Minibinder variants against a Staphylococcaceae DUF961 family protein

The binder covered a stretch of β-strands and a neighbouring loop on its target, a DUF961 family protein from Staphylococcaceae. It was a 70-residue minibinder with three helices. All structures and binding outcomes described here came from prediction, and none was measured.

Target sequence: MKPVLDIEKTLGELNFMGVDEKYKYENGERTNQVQYAYKLSSREQGEQITVKTPNKVEMDYLQKCELVNADCNIYVQSNGNFSTVAYSFSAEDIKPIGVKTEVKQPGK

Starting binder sequence: SDIADLYKAMYEQFKKLLEEYKEKNGGGVSEEEAEKLAVKFLSKYKDQLDDNDFNIFMDVFIDYVKRVLS

Each mutant was made from the current lead, initially the starting binder, and compared with it. Edits were carried forward only when a mutant became the lead.

The first mutant combined A4G, E35P and F54N. Binder A4 in helix 1 had grazed target V76 and Q77. E35 in helix 2 had hydrogen-bonded to target Y25, and F54 in helix 3 had rested against target Y25 and G28. In this variant, the predicted interaction was greatly weakened. No reliable complex emerged, perhaps because proline disturbed helix 2 or the target loop lost an aromatic partner.

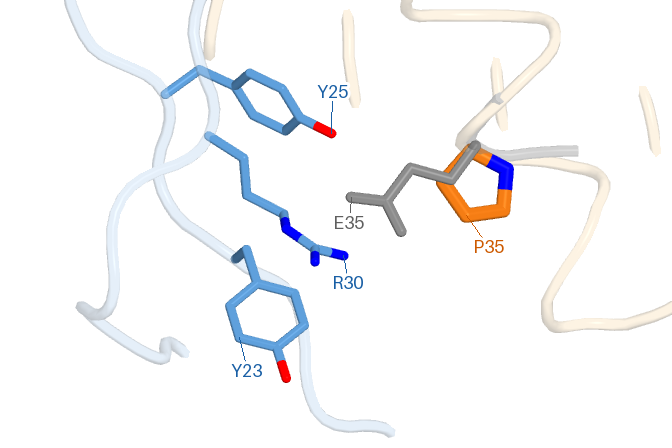
E35P laid onto the starting pose near target Y23, Y25 and R30, with the old side chain gray, the new one orange and target residues blue. The close-ups each come from a single predicted structure, whose polar contacts are dashed; the text follows the consensus of the predictions, so the two can differ.

Next came A4N, E12G and I56N. Binder A4 and E12 had only brushed the target, while I56 in helix 3 had touched target N73 and S88. These edits likely favored complex formation, and the mutant became the current lead. N4 hydrogen-bonded to the backbone of target V76, N56 bonded to target K52, Y75 and S88, and G12 made no lasting contact. The amides plausibly suited these polar partners, though neither was tested alone.

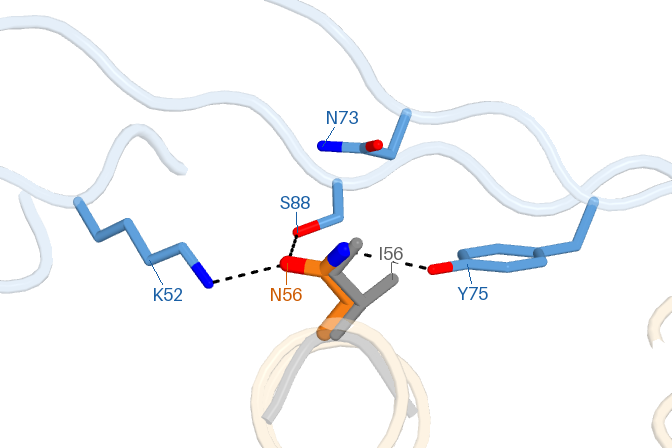
I56N with target K52, N73, Y75 and S88.

N52F, F54H and D59N all fell in helix 3. Binder N52 had grazed target N73, F54 had lain against the target loop, and D59 had formed salt bridges with target K22 and K52. The model suggested that affinity was far lower than before. It could not place the binder reliably, so the loss of charge pairing or loop packing remained only a possible cause.

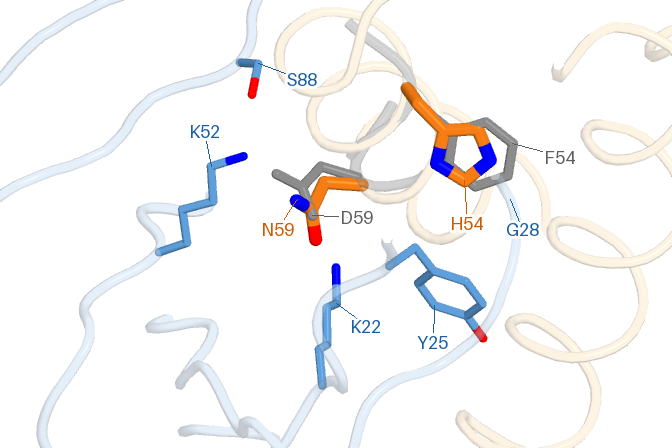
D59N and F54H laid onto the earlier pose, with target K22, Y25 and K52.

Another mutant carried K22R, V60I and I62E. The binder's own K22 had made no lasting contact, while in helix 3, V60 had touched target A86 and I62 had grazed target K22. The complex was predicted to bind more tightly than the current lead, and all three edits were kept. I60 reached target Y75 as well as A86, E62 formed a salt bridge with target K22, and binder R22 stayed out of the interface. Fuller packing and complementary charge may both have helped.

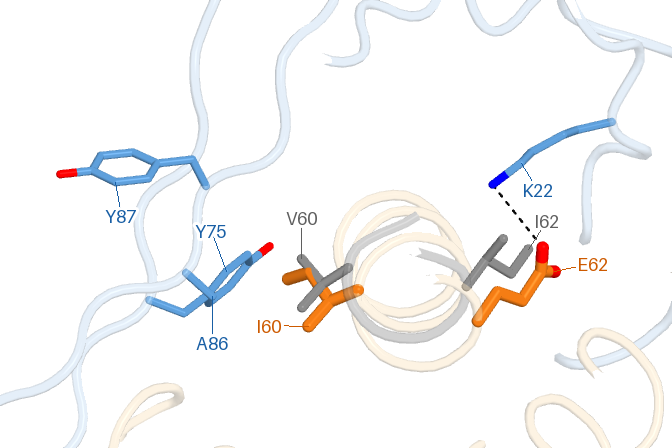
V60I and I62E with target K22, Y75 and A86.

I3N, V39D and N52H changed one residue per helix, at positions that had touched target Y75, Y25 and, faintly, N73, respectively. They yielded a much looser binder in the prediction. N3 lost target Y75, D39 still lay against target Y25, and H52 hydrogen-bonded to target N73. The new bond apparently could not offset removing hydrophobic side chains from beside both tyrosines.

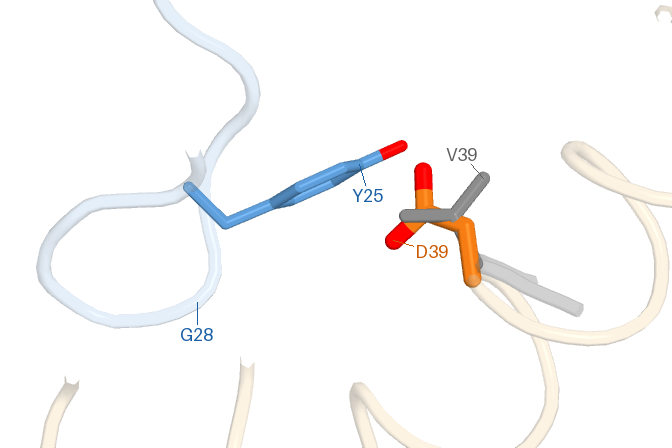
V39D with target Y25 and G28.

K46R, D51E and I60L followed. Binder K46 in helix 2 had touched target G28, D51 in helix 3 had hydrogen-bonded to the backbone of target N27, and I60 had met target Y75 and A86. In this variant, the modelled interaction was weakened. R46 paired with target E29 and L60 kept the same partners, but E51 lost the backbone bond, which may have needed aspartate's shorter reach.

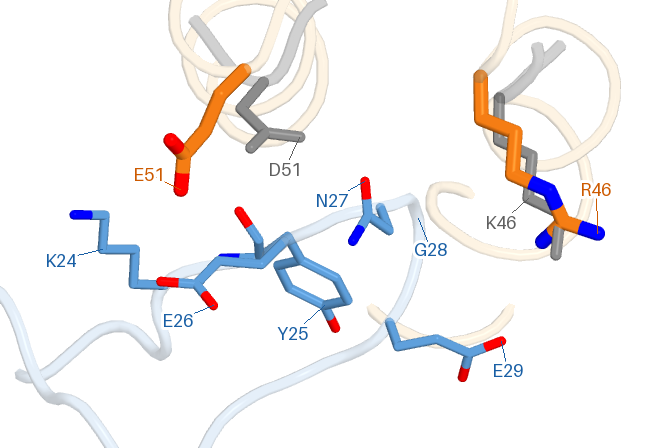
K46R and D51E along the target loop from K24 to E29.

N4A, Y7I and M58W were tried together. Binder N4 had bonded to target V76, Y7 in helix 1 had spanned target Y75, V76, Q77 and A86, and M58 in helix 3 had touched target Y25. The edits likely disfavored complex formation strongly. With no dependable arrangement of the chains, lost strand contacts could not be distinguished from possible crowding by tryptophan.

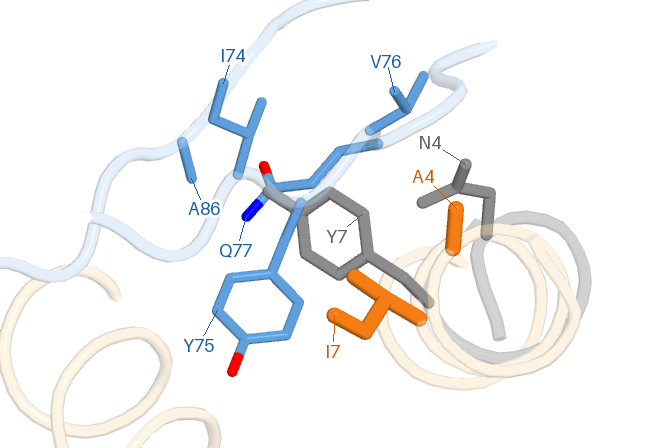
Y7I and N4A with target Y75, V76, Q77 and A86.

K8S and V39G shortened two side chains. Binder K8 in helix 1 had touched target Q77 and bonded to the backbone of target S78, while V39 had leaned on target Y25. The model suggested that affinity was higher than before, making this the current lead. S8 kept both contacts. G39 lost its contact, but binder E35 now settled against target Y25 and formed a salt bridge with target R30. Serine may have made the same bond with less flexibility to give up, or glycine may have let the loop shift toward E35.

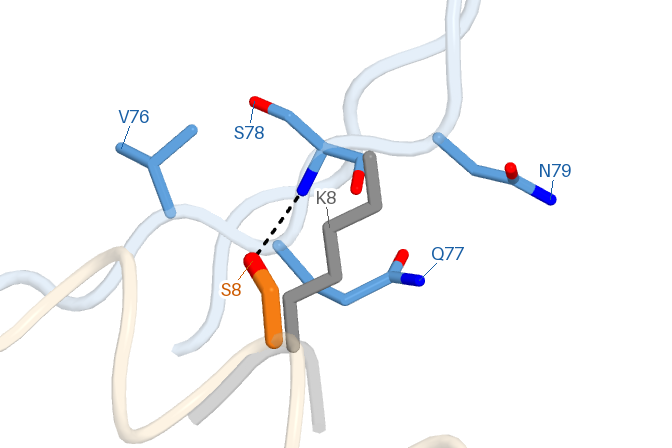
K8S with target V76, Q77, S78 and N79.

Of the residues changed by Y7H, A9I and K36D, only binder Y7 had been in steady contact, lying across the target strands. This complex was expected to bind less tightly than the current lead. H7 bonded to the backbone of target V76 but no longer reached target A86, and binder D59 lost its bridge to target K22. The smaller ring possibly covered the strands less well.

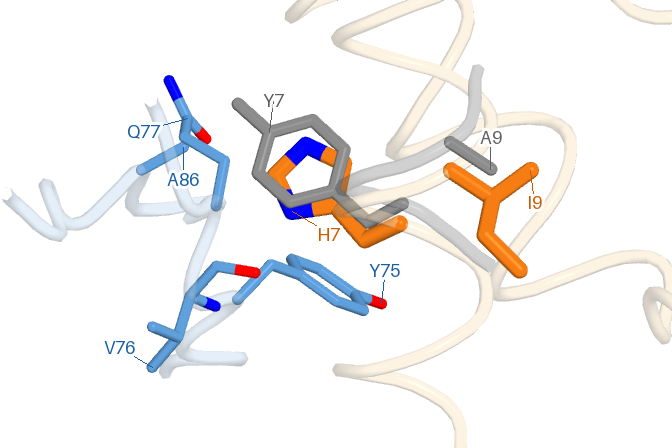
Y7H and A9I with target Y75, V76, Q77 and A86.

M10A, Y11M and K46P came next. In helix 1, M10 had lacked a steady target partner and Y11 had touched target Q77, while binder K46 had met target G28 and paired with target E29. The edits yielded a looser predicted binder. A10 remained out of contact and M11 retained target Q77, but P46 lost the loop. That loss, or proline's strain on helix 2, may have outweighed contacts gained elsewhere.

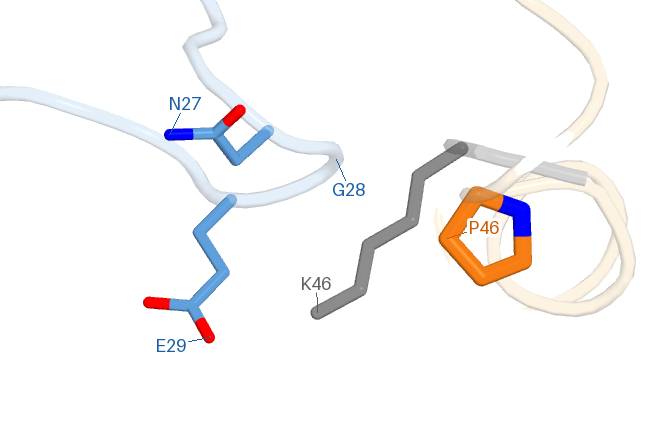
K46P with target N27, G28 and E29.

E35K, F54L and N55Y replaced three binder residues around target Y25. E35 had also paired with target R30, and N55 had bonded to the tyrosine's backbone. In this variant, the computed interaction was greatly weakened. The binder shifted, with K35 keeping only its packing against target Y25, L54 losing contact, and Y55 meeting target K24, Q33 and Q35. The original trio probably held the loop in register.

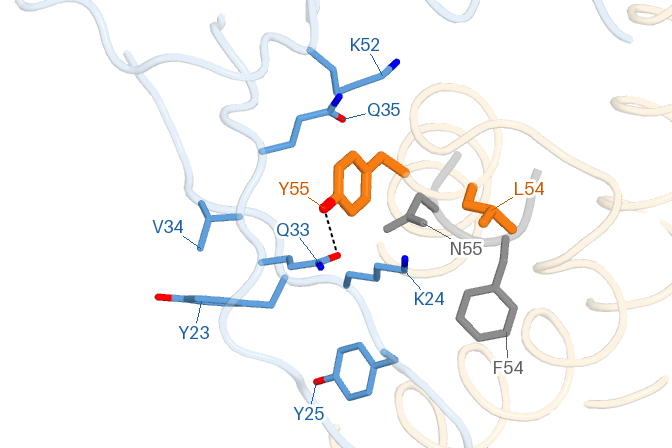
N55Y and F54L with target K24, Y25, Q33 and Q35.

I3N, S8D and E35R were then combined. Binder I3 had touched target Y75, S8 had met target Q77 and S78, and E35 had held target Y25 and R30. This set likely disfavored complex formation by a wide margin. D8 preserved serine's contacts, but N3 again lost the tyrosine, and R35 left its partners to lie beside target K22. Repulsion between positive charges plausibly compounded the lost packing.

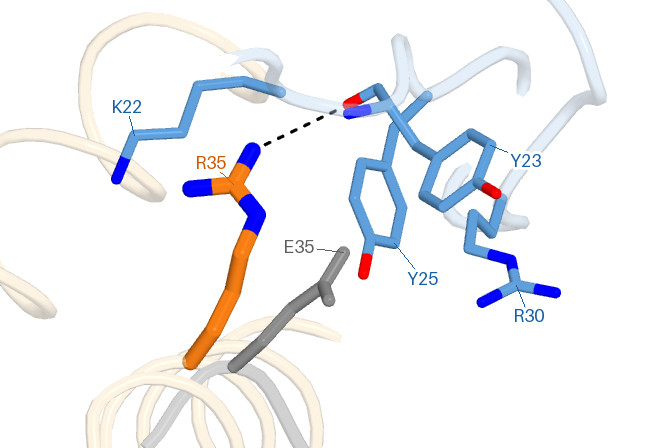
E35R with target K22, Y23, Y25 and R30.

D59R and I60W altered neighbours in helix 3, where D59 had paired with target K22 and K52 and I60 had rested on target Y75 and A86. The model put affinity far lower than before. R59 traded both salt bridges for a hydrogen bond to target S88, while W60 spread onto target Y87 and S88 and binder Y7 lost target A86. Charge reversal near the lysines was a likely cost, and the bulky indole may have displaced Y7.

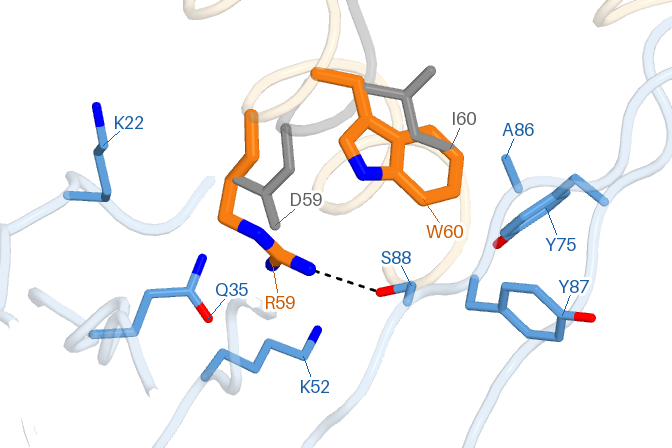
I60W and D59R with target K22, K52, Y75, A86 and S88.

The next mutant carried N4F, S8A and A38V. Binder N4 and S8 had bonded to the target backbone at V76 and S78, whereas A38 in helix 2 had no steady partner. The modelled complex bound less tightly than the current lead. F4 lay against target Y75 and V76, A8 touched target Q77, and V38 stayed clear. Both backbone bonds were gone, suggesting that nonpolar contact was a poor substitute along this strand.

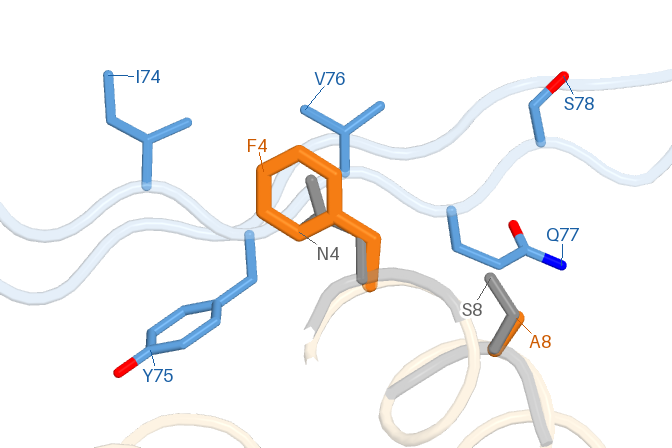
N4F and S8A along the target strand from I74 to S78.

N55Y and E62N changed helix 3, where N55 had held target Y25 and E62 had paired with target K22. The pair was predicted to yield a much looser binder. Y55 only grazed target K24 and K52, N62 made no lasting contact, and the binder moved, shedding other loop contacts. Both mutants containing N55Y had shifted, hinting that tyrosine fitted poorly there, although that edit was never isolated.

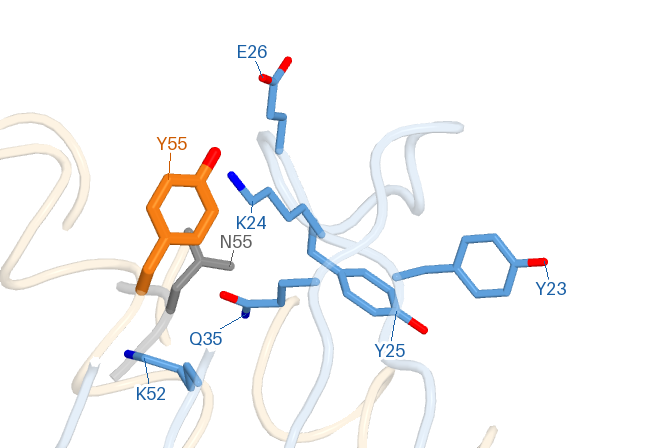
N55Y with target K24, Y25, E26 and K52.

N4L and Y7F replaced the binder amide that had bonded to target V76 and the ring that had spanned the strands. In this variant, the predicted interaction was sharply weakened. L4 touched target Y75 without the backbone bond, F7 lost target Q77 and A86, and binder I3 and D53 no longer lay against target Y75. Removing the amide, the hydroxyl or both may have unseated helix 1.

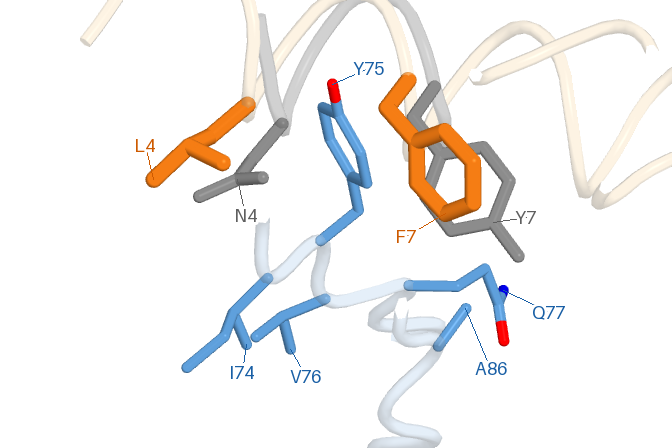
Y7F and N4L with target Y75, V76, Q77 and A86.

Y7E, K46Y and D51Q involved both parts of the site. Binder Y7 had covered the strands, K46 had paired with target E29, and D51 had bonded to target N27. The edits likely disfavored complex formation heavily. E7 bonded to target Q77 but lost target V76 and A86, while Y46 and Q51 touched the loop without the salt bridge or backbone bond. Losses in both regions probably added up.

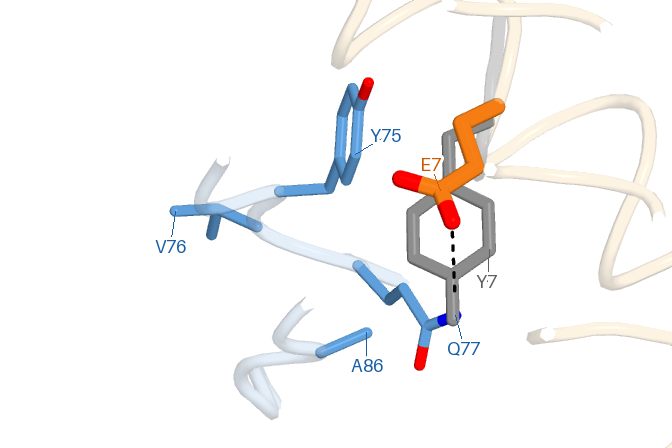
Y7E with target Y75, V76, Q77 and A86.

The best design overall was the lead produced by K8S and V39G, which also carried A4N, E12G, K22R, I56N, V60I and I62E. It was predicted to bind far better than the starting binder, and its interface was modelled with confidence.

Final binder sequence: SDINDLYSAMYGQFKKLLEEYREKNGGGVSEEEAEKLAGKFLSKYKDQLDDNDFNNFMDIFEDYVKRVLS

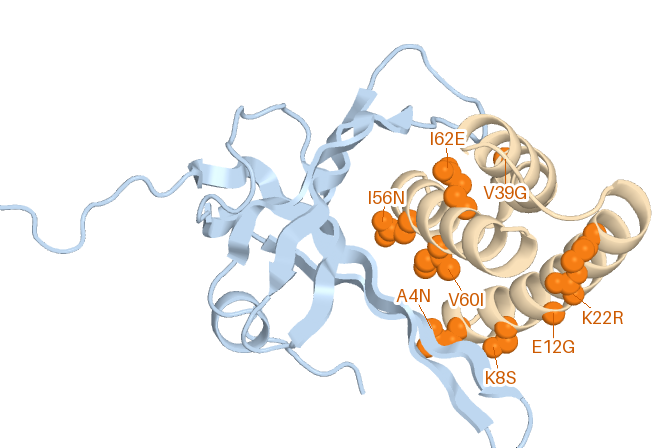
The final complex, with the target pale blue, the binder pale orange and side chains that differ from the start as orange spheres.

Because edits always came in groups, preferences at single positions remained inferences. Along the target strand from Y75 to S78, the predictions favored compact hydrogen-bonding side chains at binder positions 4 and 8, with tyrosine at 7. Around target Y75, they favored a binder offering hydrophobic I3, F57 and I60 alongside polar D53 and N56. At the loop, the preferred design surrounded target Y25 with binder E35, F54, N55 and M58, left room at position 39, and reached the backbone of target N27 with a short aspartate at 51.

The predictions also favored matched charges, with acidic binder residues at 35, 59 and 62 facing the target's R30, K52 and K22, and a basic one at 46 facing target E29. They ran against mutants with positive charge at binder 35 or 59, proline in helix 2, bulky rings at 55 or 60, or replacements for I3, Y7 or F54, and against those that gave up hydrogen bonds to the target backbone.